Fitting an antibody to a helix-turn-helix protein

A surface of short helices and loops poses a mixed chemical problem. Charged side chains, hydroxyls and exposed backbone lie beside nonpolar patches, and a binder must cover them without stranding polar groups away from water. Our target is a helix-turn-helix DNA binding domain protein from an unclassified Zitchvirus, and our binder is an antibody Fv. All structures and binding effects here are predictions, not measurements, and may be mistaken.

Target sequence: MTDKPRLLRQGQAAEYIGVGISTIQRMIASGALPTVQLTPKGWPMIDRHDLDAYIEQRKQAKEIAG

Starting antibody: VH: QVQLQQSGAELMKPGASVKISCKATGYSLTFDFVEWVKQRPGHGLEWIGEINAGFGLINYNEKFKGKATFTADTSSNTAYMQLSSLTSEDSAVYYCARFGDGKTDAFDYWGQGTSVTVSS VL: DIKMTQSPSSMYASLGERVTITCKASQDISNKLSWFQQKPGKSPKTLIYRASILFDGVPSRFSGSGSGQDYSLTISSLEYEDMGIYYCLQDQSLPPTFGSGTKLEIK

Co-folded model of the target and the binder:
């Protein structure tokens, strides 16, 4: 884990947290997961730190409400 | 065997709120999205929104923000949709469905539907 | 929002006939298209997902094809139990959007 790249493509992000790519795409769409675009023509990437932070937040959550 | 079991029909008065349940069996709802869909005669099928209880992800169709609210109880493996400030326009059949993330990546299993009738 | 244009809106067909129903998306949906069957008084039933994959338990006379913006559902030989309303759905973009439906009746 510490030897993995910090910036991940969507498929790599999905693999990192053990979900399907549709979950990553929906996290981005909802605003729950920010993206990083290193160049104007580059693909949006996911900071692994943001994924880790999201998981830590979920560990403390007691109930899901809309 | 995956199954979605919805709560029974509701007769409601204008201005009231109703809460529809969708109990999943055969899988944990923490790993997949529960999709909510409205069907009215003459209006086809409309997506209301979705919830993934495991990741705390909720997406609403803009048309239904303020009307629908999603919750889930992971201990009972049940998702809920509450409709507020009911009007005759809310009279419909409401479905839940599973989005099988990392499986079908599609709406694959449907609940039997819950009829909500709002009296005039 | 991606608009799904489904045609025809209704049709009559004979037993054993080949039936084709189409959906056109307003933009490329990358095969993120499903087909559902709904019989009167029943919930939708998934037939096809990801444009061409037959859902478990669905008879092999059903097939899906297409790519990009243009998709089709085909019933190779119509049976009486196939009467109902058929819907397509795209889930490439939120919000997922349905076609308006095709009512299929046997004459």
């Amino acid at each position: 884990m510490t030897d993995k790249p910090r910036l991940l493509r969507q498929g790599q992000a999905a693999e990192y947290i053990g979900v399907g790519i549709s979950t990553i795409q929906r996290m981005i769409a909802s605003g729950a997961l920010p993206t990083v675009q290193l160049t104007p023509k580059g693909w949006p990437m996911i900071d692994r730190h943001d994924l880790d932070a999201y998981i830590e937040q979920r560990k403390q959550a007691k109930e899901i409400a809309g | 065997q995956v199954q979605l079991q919805q709560s029974g029909a509701e007769l409601m008065k204008p201005g009231a709120s109703v809460k529809i349940s969708c109990k999943a069996t055969g899988y944990s709802l923490t790993f997949d999205f529960v999709e909510w869909v409205k069907q009215r005669p003459g209006h086809g099928l409309e997506w209301i929104g979705e919830i993934n209880a495991g990741f705390g992800l909720i997406n609403y169709n803009e048309k239904f923000k303020g009307k629908a609210t999603f919750t889930a109880d992971t201990s009972s493996n049940t998702a809920y949709m509450q409709l507020s400030s009911l009007t005759s326009e809310d009279s419909a059949v409401y479905y839940c469905a599973r989005f099988g993330d990392g499986k079908t990546d599609a709406f694959d299993y449907w609940g039997q539907g819950t009829s909500v009738t709002v009296s005039s | 929002d991606i608009k799904m244009t489904q045609s025809p809106s209704s049709m009559y067909a004979s037993l054993g006939e080949r039936v084709t129903i189409t959906c056109k998306a307003s933009q490329d949906i990358s095969n993120k298209l499903s087909w559902f069957q709904q019989k009167p008084g029943k919930s939708p039933k998934t037939l096809i997902y990801r444009a061409s994959i037959l859902f478990d338990g669905v008879p092999s006379r059903f097939s899906g094809s297409g790519s990009g913006q243009d998709y089709s559902l085909t019933i190779s030989s119509l049976e009486y139990e196939d009467m109902g309303i058929y819907y397509c759905l795209q889930d490439q973009s939120l919000p997922p959007t349905f076609g308006s439906g095709t009512k299929l009746e046997i004459k």

Numbering is sequential along each chain. Antibody residues are marked VH or VL, and unmarked residues belong to the target. At the outset, VH F33, VH E50, VH F99 and VL L94 surround R26, with VH E50 forming a salt bridge. CDR-H2 also reaches M27, S30, Y54 and R58, while CDR-H3 meets G20, S22 and T23. Each mutant is compared with the parent, meaning the best design so far.

The binder carrying VH F55->L, in CDR-H2, is predicted to outperform the parent. Phenylalanine packs against V19 and Y54, and its backbone hydrogen-bonds to Y54. Leucine gives up that packing but keeps the bond. The smaller side chain may fit more easily, though the contacts do not explain the gain. This mutant becomes the parent.

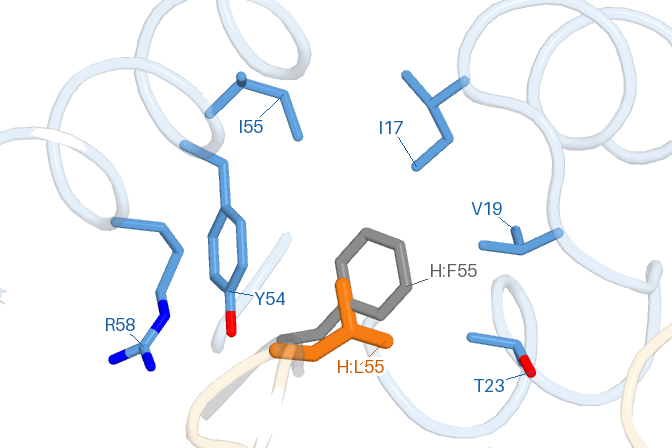
VH F55->L among target residues including V19, Y54 and R58, with the old side chain gray, the new one orange and the target's residues blue. Only one of the repeated predictions is pictured each time, with dashes for its possible hydrogen bonds; the text goes by what most predictions agree on, which may be fewer bonds.

The predicted effect of VH I58->L on binding is neutral. Both isomers only graze S30 from CDR-H2, so moving a methyl group changes little. The parent stays.

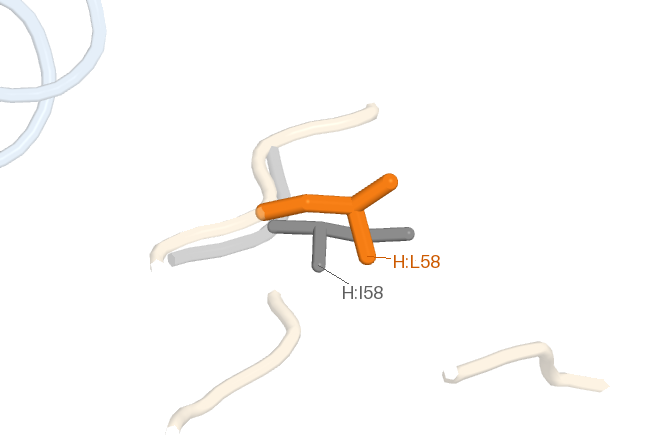
VH I58->L, with no target residue near enough to draw.

The modelled interaction is essentially unaffected by VH F99->I, in CDR-H3. The ring lies against S22 and R26, whereas isoleucine reaches only R26. Elsewhere, VH L55 gains packing on M27, and VH D105 meets G20 and hydrogen-bonds to S22, perhaps offsetting the loss. The substitution is not kept.

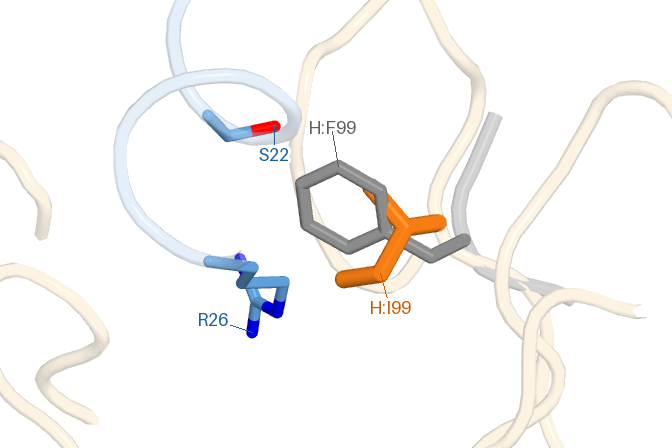
VH F99->I beside target S22 and R26.

VH F33->G, in CDR-H1, is predicted to weaken binding. Phenylalanine covers T23 and R26, and an aromatic ring suits arginine's long, flat-ended side chain. Glycine removes that surface altogether, a likely cause, but the mutant has no reliable pose to inspect. We keep phenylalanine.

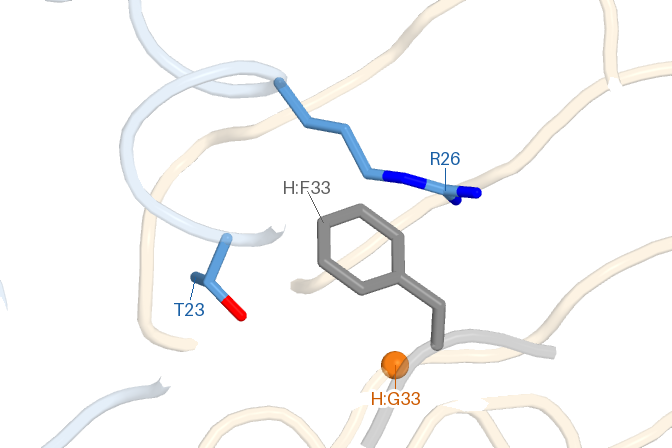
VH F33->G with target T23 and R26.

Relative to the parent, VH G102->S seems in the model to leave complex formation unaffected. This CDR-H3 glycine brushes G20, and serine makes no lasting contact. VH D105 and VL K32 gain hydrogen bonds to S22, without evident benefit. The parent is unchanged.

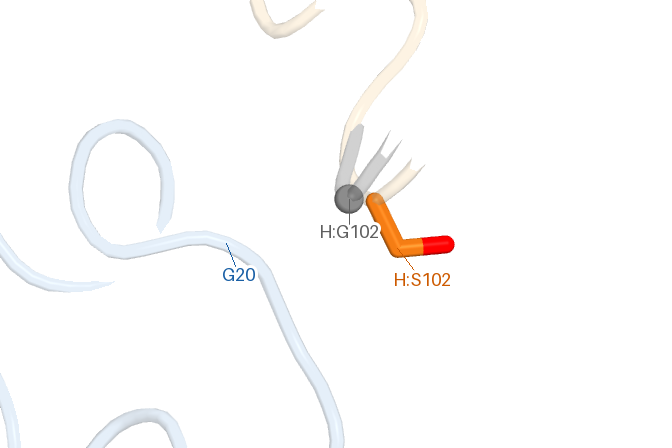
VH G102->S near target G20.

The computed consequence of VH F33->S is weakened binding. Serine holds neither of the ring's partners, T23 and R26, and a salt bridge that VH E35 makes with R26 in the parent also disappears. As with glycine, the side chain is probably too small to support the arginine. The mutant is dropped.

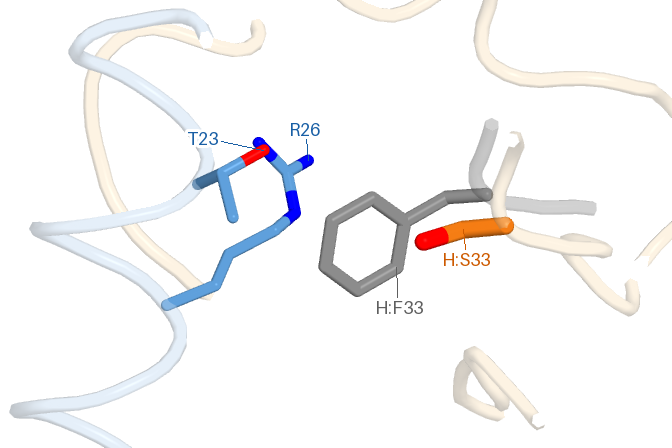
VH F33->S with target T23 and R26.

With VL S93->G, the binder is expected to match the parent. Neither residue at this CDR-L3 position touches the target consistently, so the hydroxyl appears dispensable for binding. Serine stays.

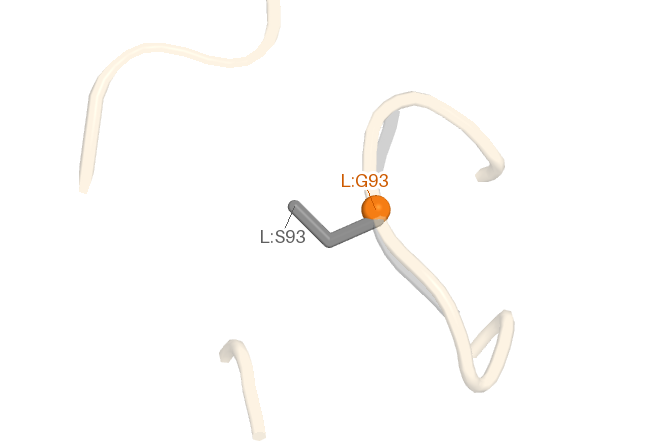
VL S93->G, with no target residue within drawing range.

The effect of VH F33->L is computed to be neutral. Leucine lets go of T23 but still packs against R26, while VH D101 gains packing on G20 and T23 and a hydrogen bond to the S22 backbone. Together with glycine and serine, this suggests that the position needs nonpolar bulk, which need not be aromatic. The parent retains phenylalanine.

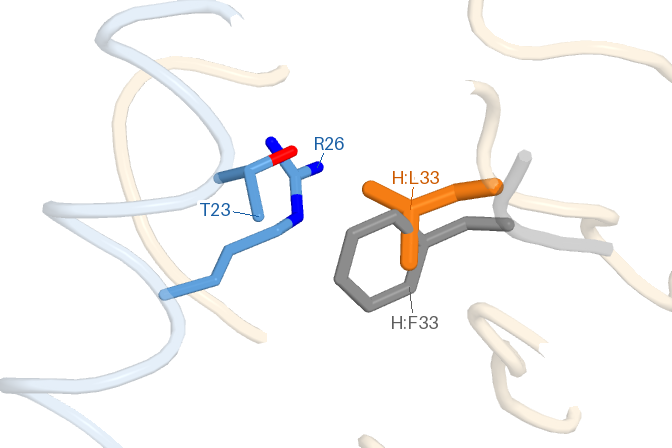
VH F33->L against target T23 and R26.

The predicted interaction suffers greatly with VH L57->D, in CDR-H2. Leucine rests on the nonpolar side chain of M27, and with aspartate the complex cannot be placed with confidence. A carboxylate is costly to strip of water and methionine offers it no charge in return, which plausibly explains the loss. It is discarded.

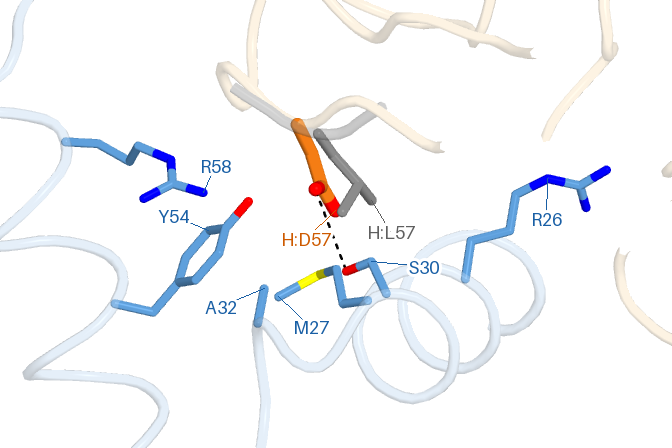
VH L57->D among target residues including R26, M27 and S30.

VH G54->S is predicted to leave binding about the same. Both residues hydrogen-bond to R58 through the CDR-H2 backbone, and there is apparently room for a small side chain. Glycine stays.

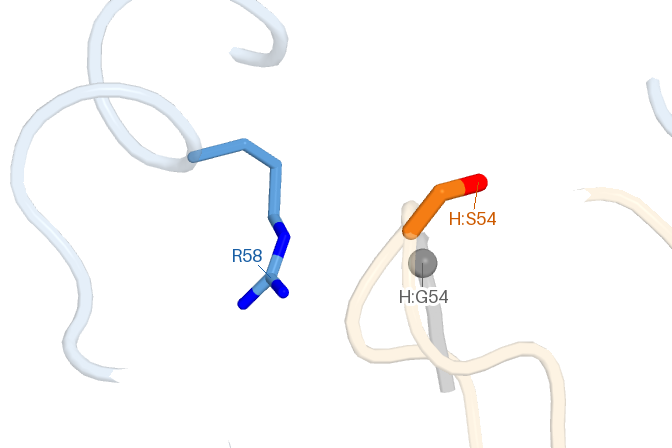
VH G54->S beside target R58.

In the model, VH G102->L seems to favor complex formation relative to the parent. Where glycine only skims G20, leucine packs against both V19 and G20. VH L55 gains a backbone hydrogen bond to R58, and VH D105 and VL K32 bond to S22. Those S22 bonds also arose with serine here, to no advantage, so nonpolar cover for the target loop is the likelier cause. This mutant is the new parent.

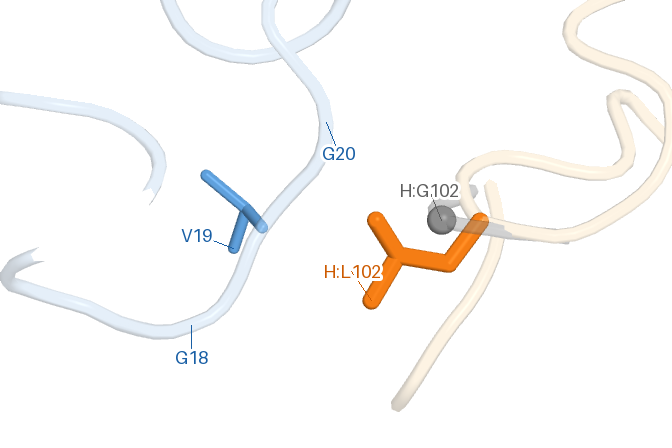
VH G102->L against target G18, V19 and G20.

The predicted consequence of VH I58->L, repeated in this new parent, is preserved binding. Isoleucine now has no stable contact, and leucine just reaches S30. The VH L55 backbone bond to R58 is lost at no clear cost, suggesting that it contributes little alone. Isoleucine is retained.

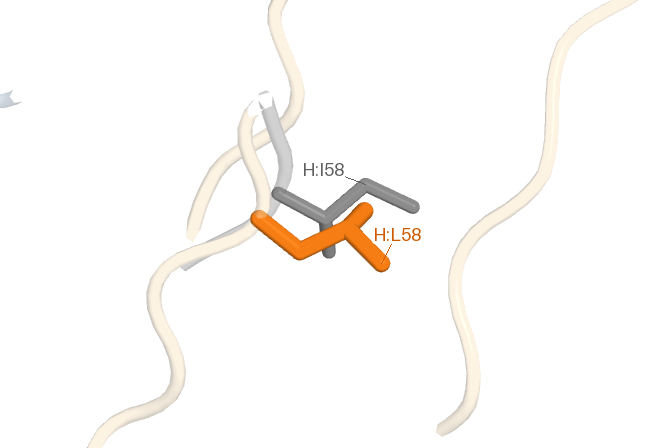
VH I58->L in the new parent, with no target residue close enough to show.

The binder carrying VH A53->P is predicted to match the parent. The backbone hydrogen bond from this CDR-H2 position to R58 survives. Proline lacks an amide hydrogen but keeps its carbonyl, presumably the group that arginine uses. Alanine stays.

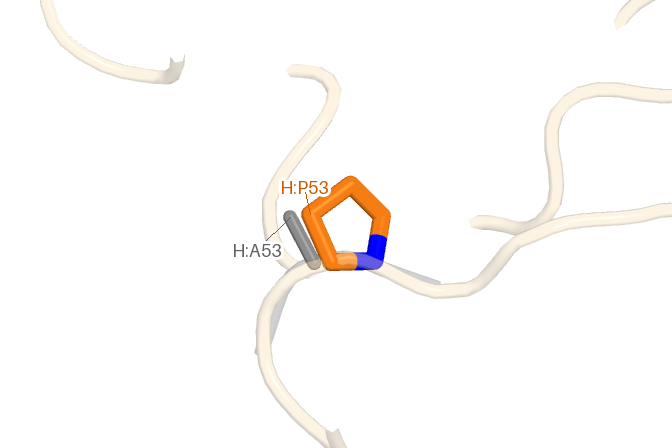
VH A53->P, with no target residue drawn.

The computed effect of VH D101->Y, in CDR-H3, is a large reduction in binding. Aspartate hydrogen-bonds to the G20 backbone and to T23, and the tyrosine mutant yields no dependable pose. A compact carboxylate suits this spot where a loop enters a helix, whereas a bulky ring probably cannot reproduce those bonds. We keep aspartate.

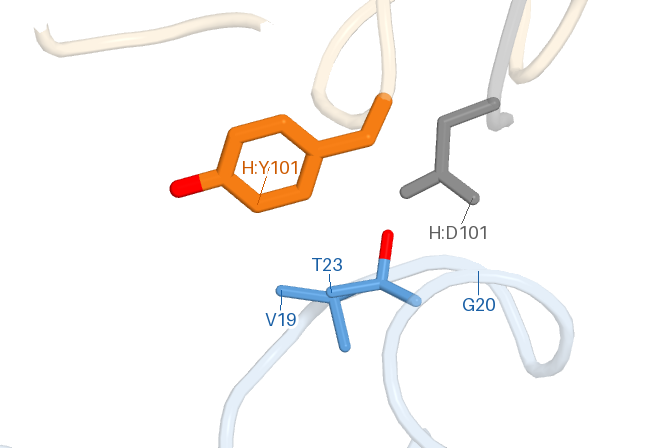
VH D101->Y with target V19, G20 and T23.

The interaction is predicted to benefit from VH L57->V. In the current parent, leucine packs against R26 and M27. Valine keeps only M27, and nearby VH N59 gains hydrogen bonds to the backbone of R26 and S30. Unlike aspartate, valine remains nonpolar, and its shorter reach may let CDR-H2 settle against the helix. This mutant becomes the parent.

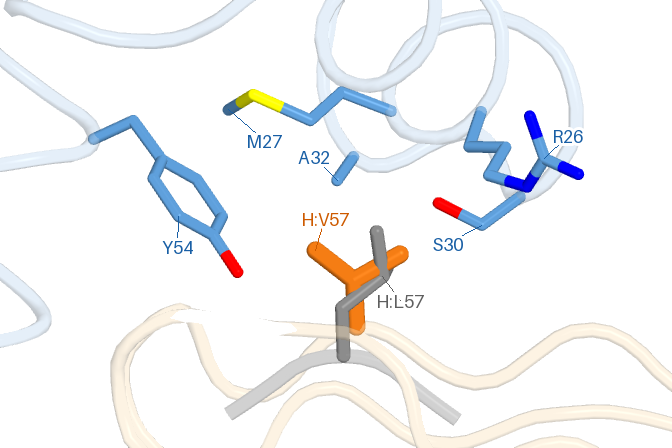
VH L57->V among target residues including R26, M27 and S30.

VH G54->P is expected to weaken binding. The backbone bond to R58 persists, so the contacts leave the loss unexplained. Since serine was tolerated here in an earlier parent, one possibility is that proline's ring restricts the loop to a less suitable shape. Glycine remains.

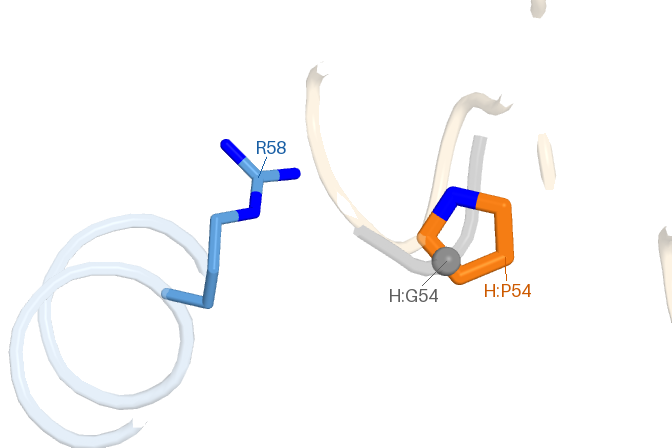
VH G54->P beside target R58.

Relative to the parent, VH N59->Y seems in the model to disfavor complex formation. Asparagine packs on S30 and hydrogen-bonds to the backbone of R26 and S30. Tyrosine packs on A29 and S30 but makes neither bond, and the extra surface apparently cannot repay their loss. Asparagine is kept.

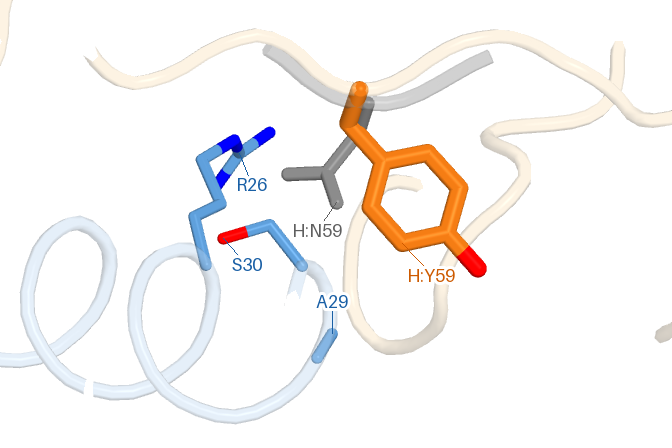
VH N59->Y with target R26, A29 and S30.

The best design overall carries VH F55->L/L57->V/G102->L. It is predicted to bind far better than the starting antibody, although its modelled interface is only moderately certain.

Final antibody: VH: QVQLQQSGAELMKPGASVKISCKATGYSLTFDFVEWVKQRPGHGLEWIGEINAGLGVINYNEKFKGKATFTADTSSNTAYMQLSSLTSEDSAVYYCARFGDLKTDAFDYWGQGTSVTVSS VL: DIKMTQSPSSMYASLGERVTITCKASQDISNKLSWFQQKPGKSPKTLIYRASILFDGVPSRFSGSGSGQDYSLTISSLEYEDMGIYYCLQDQSLPPTFGSGTKLEIK

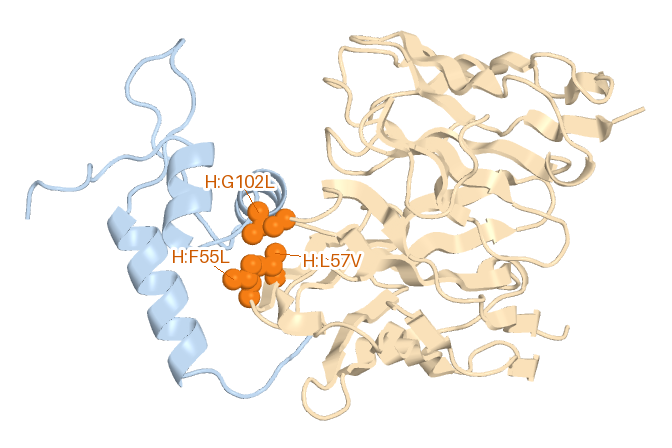
The final complex, with the target pale blue, the binder pale orange and the side chains that differ from the start as orange spheres.

What does this target want? The predictions favor a well-enclosed R26, with a large nonpolar residue at VH 33 (phenylalanine or leucine), phenylalanine or isoleucine at VH 99, and the unvaried VH E50 and VL L94 supplying a salt bridge and further packing. They favor modest aliphatic side chains near M27, leucine at VH 55 and valine at VH 57, and a leucine at VH 102 to cover V19 and G20. Compact polar residues suit the hydrogen-bonding sites, with VH D101 facing G20 and T23, and VH N59 facing the backbone of R26 and S30. R58 is held by the backbone of VH 53 to 55.

The models argue against glycine or serine at VH 33, aspartate at VH 57, proline at VH 54, and tyrosine at VH 59 or VH 101. The substitutions tried at VH 58 and VL 93, which have little or no contact with the target, make no appreciable predicted difference.